User: The target is a putative ribosomal RNA large subunit methyltransferase H from a Euryarchaeota archaeon, possibly just one domain.

Target sequence: MARVVVHLHGKPKDVGARNMIEMYAQRISSYGAGVVFHPGRQTALQFEERINSIDGDVMILDEAGQQMTSMEFAGVIQGTTISGRTLNLIVGPADGFSPSIKDRFSSISLSMMTYPHEMAATMLLEQVYRAYEINRGSPYHRE

Starting 74-residue minibinder: SERLRKERKEKKKEFKKLLEEAKPLLSDDQVDLYQFIIEFIQRHSDKGDSEKTVKALEFYLDRALRKYKNGEPV

A model of the two together, with the target as the first chain:
Amino acid sequence: MARVVVHLHGKPKDVGARNMIEMYAQRISSYGAGVVFHPGRQTALQFEERINSIDGDVMILDEAGQQMTSMEFAGVIQGTTISGRTLNLIVGPADGFSPSIKDRFSSISLSMMTYPHEMAATMLLEQVYRAYEINRGSPYHRE
Amino acid sequence: SERLRKERKEKKKEFKKLLEEAKPLLSDDQVDLYQFIIEFIQRHSDKGDSEKTVKALEFYLDRALRKYKNGEPV
């Protein structure tokens, strides 16, 4: 089972965003992380019902969530290695999460959370990749 | 509006210059990412997307590229 799983609602319509998402998805797979594309035809309610049943820890992306630096986020990712539990990171549908989901799950905020859904997904995957690069001591992230 | 379009065109030129100056410090993937963001801003500006959304992306890109130029981490 992957240590980190990023969950997206549908694929972005922007071809550039799809290509970037696929590139980062390929890269993080080498670290044992994964991406799940939930069918875009699902209603927001259906998507949230699936999120409520996910196994492992869940964090949603929300503007009001906990802000983290890349170094802090890398620490969260490293924690999955120690705990052995899957961390599920959920990018919300275009219209955002319902209050019930926001009340149930912890949330994180990346500075990019005010961006369009397609960009938020791309940026989250880059941040996950960056976290793994930080944890292995790669020069990809320059302190 | 015409003012917003002019401002965004000037910003695009500025971002391209900043990216060129930052390239020696960036991996190829980082160059591709920032080029994608520059193009993404333009496409969404041309479609009349929310000014808030475009400004947020411009703010992110400006901070990221200036940090590389100044030798700061991103």

Where does the binder sit?

Reply: Mainly through its second and third helices, it covers the target helices bearing Met20 and Met119, plus nearby loops. All structures and outcomes here are computed predictions, not assay measurements.

User: The binder's Phe40, in helix 2, rests against the target's Asp14, Pro116, Glu118 and Met119. Does valine in its place strengthen predicted binding?

Reply: No, predicted binding gets weaker. No reliable pose emerges, so lost ring packing is only a plausible explanation.

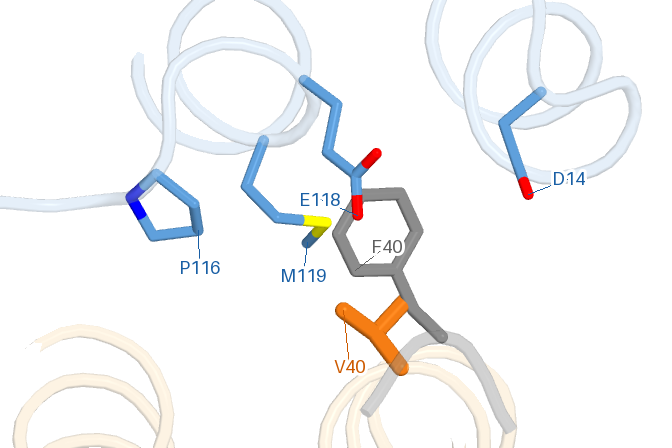
Valine (orange) in place of binder Phe40 (gray), with target Asp14, Pro116, Glu118 and Met119 (blue). Only one of the repeated predictions is pictured each time, with dashes for its possible hydrogen bonds; a bond that most other predictions lack is treated as absent in the text.

User: Does phenylalanine in place of Leu33, which meets target Met20 and Glu126 from helix 2, leave modelled binding intact?

Reply: Yes, and it improves the prediction greatly, becoming the running best. The ring adds target Tyr24, probably filling spare room. Binder Leu25 and Phe59 also settle against target Arg142 and Met113, respectively.

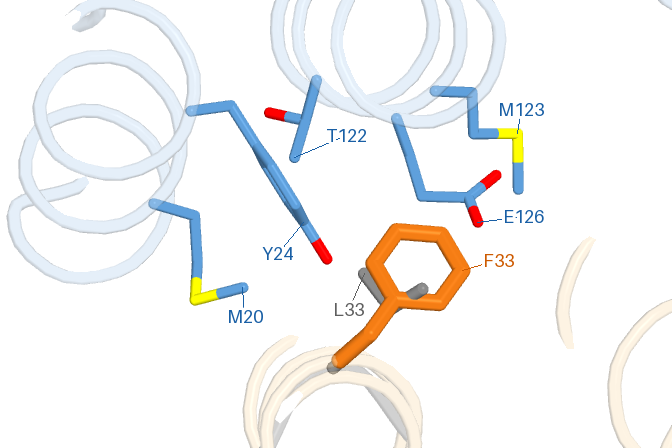
Phenylalanine in place of binder Leu33, with target Met20, Tyr24 and Glu126.

User: In binder helix 3, Leu57 contacts target Tyr115, Pro116 and Met119. Is a tyrosine variant expected to bind worse than the running best?

Reply: Yes, it is predicted to be far worse. Tyrosine keeps those neighbours, but binder Phe36 loses target Met119 and binder Phe59 loses target Met113, suggesting that its bulk disturbs the surrounding fit.

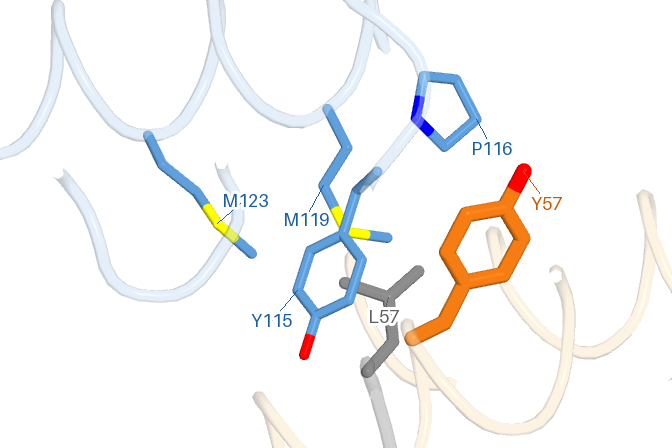
Tyrosine in place of binder Leu57, with target Tyr115, Pro116 and Met119.

User: Binder Phe36, in helix 2, lies against target Gly16, Ala17, Met20, Met119 and Thr122. Does tyrosine there make a weaker predicted binder?

Reply: Yes, weaker in the model. Tyrosine hydrogen-bonds to the target's Asp14 and Ala17 backbone but loses Thr122, while binder Phe40 loses target Asp14. Accommodating the hydroxyl may cost more than those bonds return.

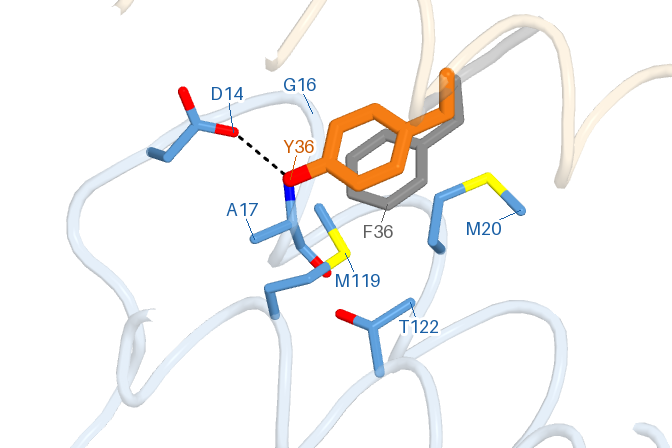
Tyrosine in place of binder Phe36, with target Asp14, Ala17 and Thr122.

User: Take valine in place of Phe40 again, now alongside Phe33, with the old ring touching the same target residues. Does this variant gain or lose predicted affinity?

Reply: It loses predicted affinity. Valine reaches only target Met119 and seems too short, even though binder His44 picks up target Pro116.

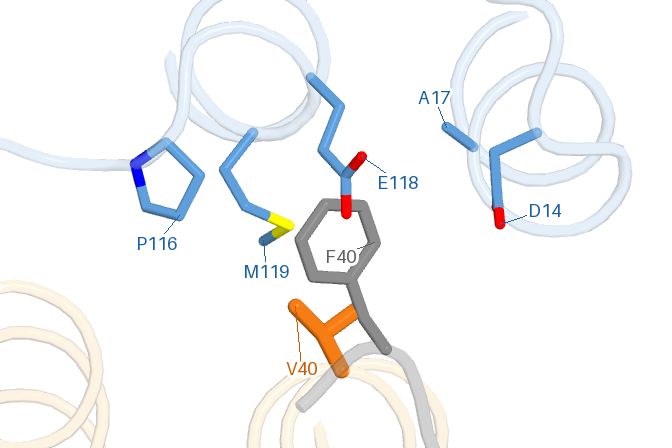
Valine in place of binder Phe40, with target Asp14, Pro116 and Met119.

User: Does valine in place of Phe59, which touches target Met113 from helix 3, strengthen computed binding?

Reply: No, computed binding stays about the same, so Phe59 remains. Valine keeps that contact, suggesting a ring is unnecessary.

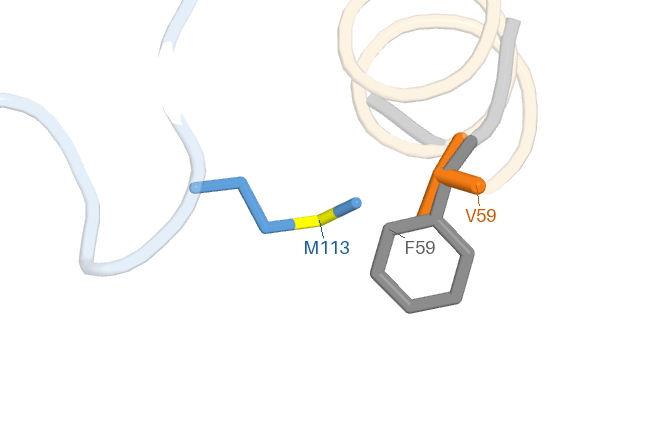
Valine in place of binder Phe59, with target Met113.

User: The binder's loop residue Ser27 only grazes target Tyr140. Does aspartate there leave predicted binding intact?

Reply: Yes, the prediction is essentially untouched, and Ser27 stays. Aspartate makes fuller contact with that tyrosine, apparently to little effect.

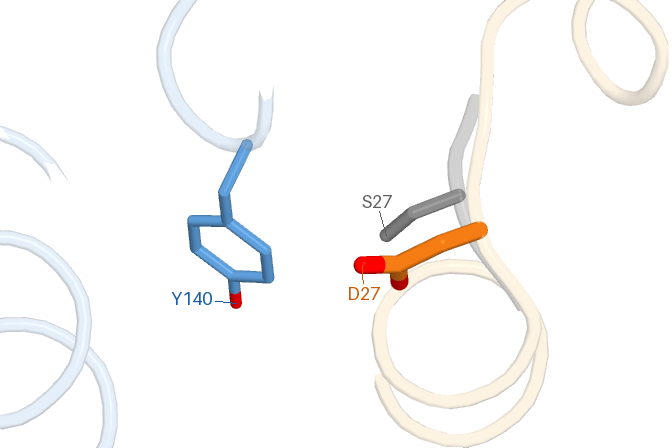
Aspartate in place of binder Ser27, with target Tyr140.

User: Binder Asp29, in helix 2, leans on target Arg27 and forms a salt bridge with it. Is an isoleucine variant expected to bind worse?

Reply: No, it is expected to bind better and becomes the running best. Isoleucine nestles among target Met23, Tyr24, Arg27, Tyr129 and Tyr140. This largely hydrophobic packing probably outweighs the lost charge pair.

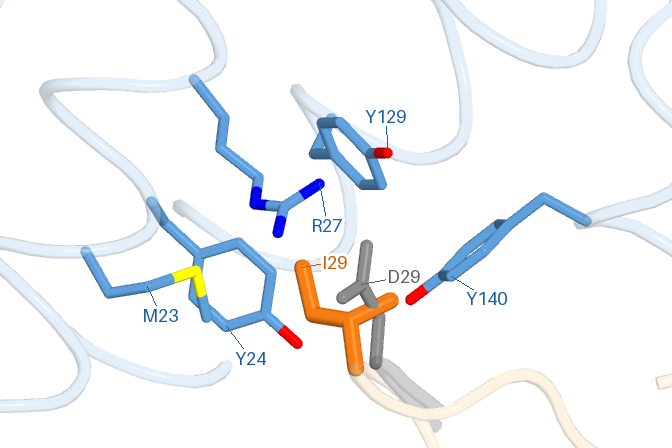
Isoleucine in place of binder Asp29, with target Met23, Tyr24, Arg27, Tyr129 and Tyr140.

User: Does methionine in place of Asp32, which brushes target Met20 from helix 2, make a weaker predicted binder?

Reply: No, predicted binding is about unchanged, so Asp32 stays. Methionine contacts target Met20 and Met23, and binder Phe33 reaches target Thr122. The contacts don't explain the lack of benefit.

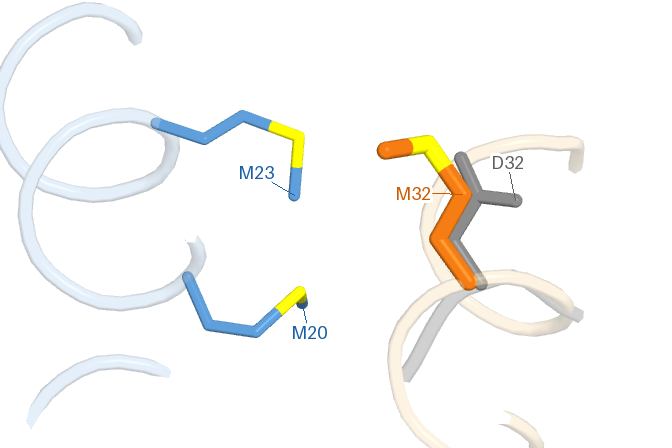
Methionine in place of binder Asp32, with target Met20 and Met23.

User: Binder Tyr68, in helix 3, rests on target Arg142. Explain whether a glutamate variant gains or loses modelled affinity.

Reply: It gains modelled affinity and is carried forward. Glutamate forms a salt bridge with that arginine, which likely more than offsets binder Tyr60 losing target Tyr115.

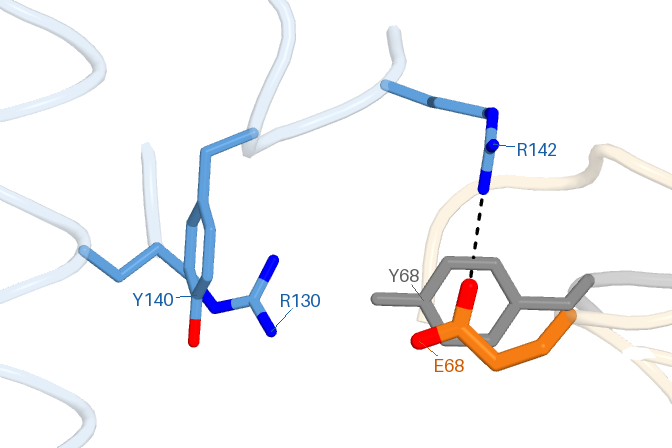
Glutamate in place of binder Tyr68, with target Arg130 and Arg142.

User: Does valine in place of Ser27, still skimming target Tyr140, strengthen predicted binding?

Reply: No, the prediction stays about the same, and serine remains. Valine lies against that tyrosine, while contacts gained elsewhere with target Met23 and Thr122 may balance those lost with target Tyr129 and Pro116.

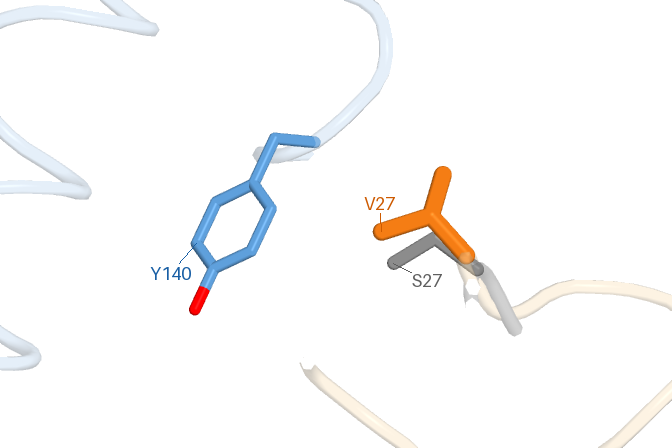
Valine in place of binder Ser27, with target Tyr140.

User: Binder Phe33 contacts target Met20, Tyr24 and Glu126. Does serine in its place leave computed binding intact?

Reply: No, it severely impairs computed binding. Serine offers only a hydrogen bond to target Tyr24, apparently a poor substitute for a buried ring.

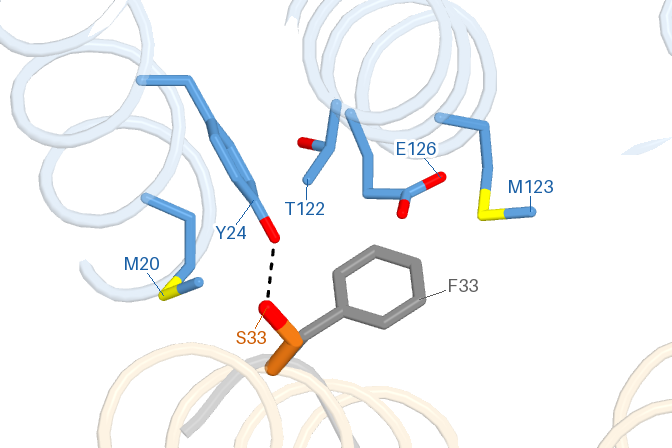
Serine in place of binder Phe33, with target Met20, Tyr24 and Glu126.

User: With tyrosine in place of Phe33, among those same neighbours, is the variant expected to bind worse than the running best?

Reply: No, it is predicted to be about the same, so Phe33 is kept. Tyrosine preserves the contacts and adds target Thr122, suggesting that the ring is what matters.

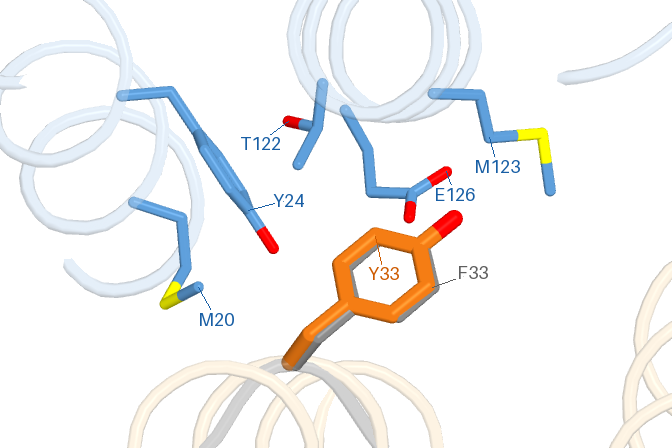
Tyrosine in place of binder Phe33, with target Met20, Tyr24 and Thr122.

User: Consider arginine in place of Leu26, serine in place of Phe36, and glutamates in place of Gln30 and Ile37. Leu26 grazes target Arg142, Gln30 hydrogen-bonds to target Tyr140's backbone, Phe36 covers the patch around target Met20, and Ile37 touches target Met119. Is this a weaker predicted binder?

Reply: Yes, far weaker in the model, with no dependable pose. Putting polar groups against methionines is a likely cause, but no single mutation can be blamed.

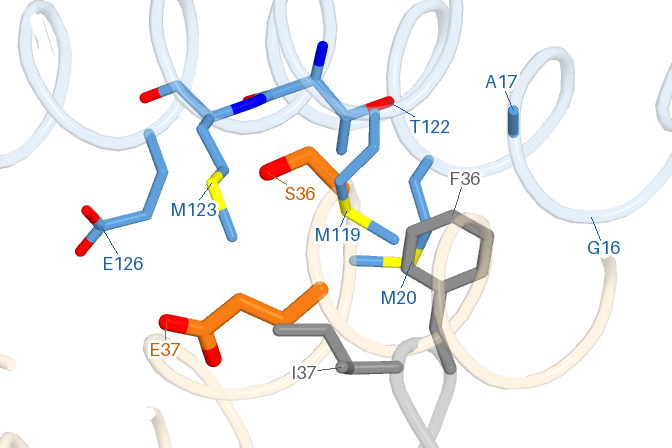
Serine and glutamate in place of binder Phe36 and Ile37, overlaid on the earlier pose, with target Met20 and Met119.

User: Another variant has leucine in place of Ser27, methionine in place of Ile29, isoleucine in place of Tyr60 and aspartate in place of Pro73. On the target, the originals respectively brush Tyr140, fill the patch around Tyr24, touch Met123, and meet Arg142 and Glu143. Does it gain or lose predicted affinity?

Reply: It loses a great deal of predicted affinity. None of the replacements holds a stable contact, and the binder's Leu25 hydrogen bond and Ala56 packing, to target Arg142 and Tyr115, disappear. These losses probably act together.

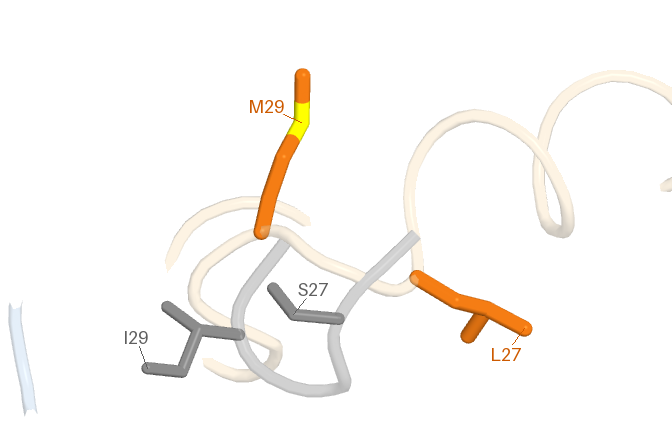
Methionine and leucine in place of binder Ile29 and Ser27, with the old binder overlaid on the new pose.

User: Take lysine in place of Leu25, glutamate in place of Asp32, tyrosine in place of Phe40 and arginine in place of Ala64. Leu25's backbone hydrogen-bonds to target Arg142, Asp32 brushes target Met20, Phe40 meets target Asp14, Pro116 and Met119, and Ala64 has no lasting contact. Do these strengthen modelled binding?

Reply: No, modelled binding stays about the same, and the running best stands. Lys25 and Glu32 rest on their predecessors' partners, and Tyr40 hydrogen-bonds to target Glu118. Binder Arg64 and Glu68 form salt bridges with target Glu126 and Arg130, respectively, but repulsion between the two arginines may cancel the gains.

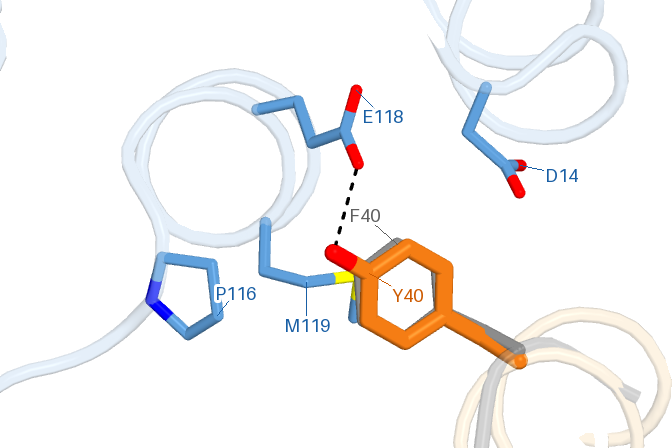
Tyrosine in place of binder Phe40, with target Asp14, Glu118 and Met119.

User: Combine tyrosine in place of Phe40 with leucine in place of His44, valine in place of Ser45 and alanine in place of Asp49. Phe40 has the same partners as before, His44 skims target Asp14, and the others make no consistent contact. Is predicted binding left intact?

Reply: Yes, and the prediction improves, so all four are kept. Tyr40 retains the ring's contacts and hydrogen-bonds to target Glu118, Leu44 grazes target Pro116, and Val45 and Ala49 stay off the interface. The hydrogen bond may help, though it also appeared in the previous variant, and no mutation's effect is isolated.

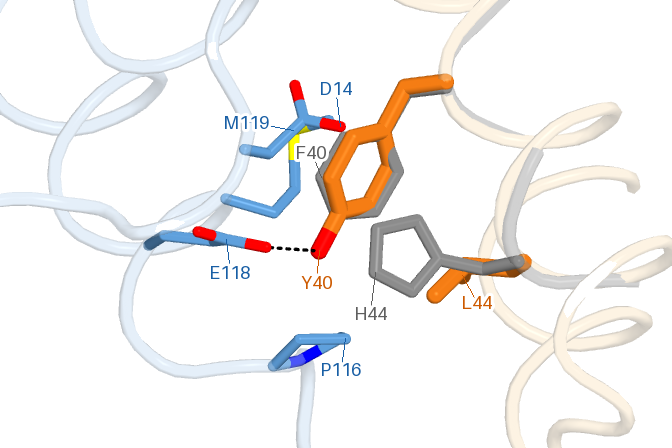
Tyrosine and leucine in place of binder Phe40 and His44, with target Asp14, Pro116 and Glu118.

User: Which design is best overall, and what does this target want?

Reply: That last variant, carrying Ile29, Phe33, Tyr40, Leu44, Val45, Ala49 and Glu68. It has a confidently modelled interface and is predicted to bind far better than the start.

Its sequence: SERLRKERKEKKKEFKKLLEEAKPLLSDIQVDFYQFIIEYIQRLVDKGASEKTVKALEFYLDRALRKEKNGEPV

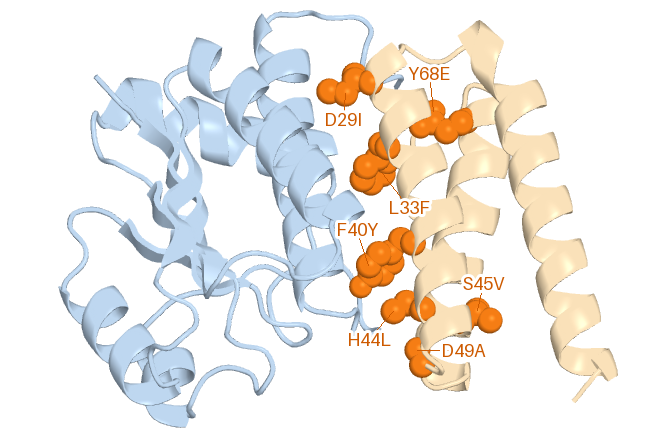
The final complex, with the target pale blue, the binder pale orange and the changed side chains as orange spheres.

The predictions favor a largely hydrophobic face on binder helix 2: isoleucine at 29, an aromatic ring at 33, phenylalanine at 36 and an aromatic ring at 40, covering the target's methionines and their neighbours. On helix 3 they favor leucine over tyrosine at 57, and glutamate at 68, opposite target Arg142. Binder Gln30, Ile37, Tyr60 and Pro73 also make contacts, though their individual importance is unresolved.

They disfavor small side chains at 33 or 40, tyrosine at 36 or 57, and several polar replacements at once across the hydrophobic face.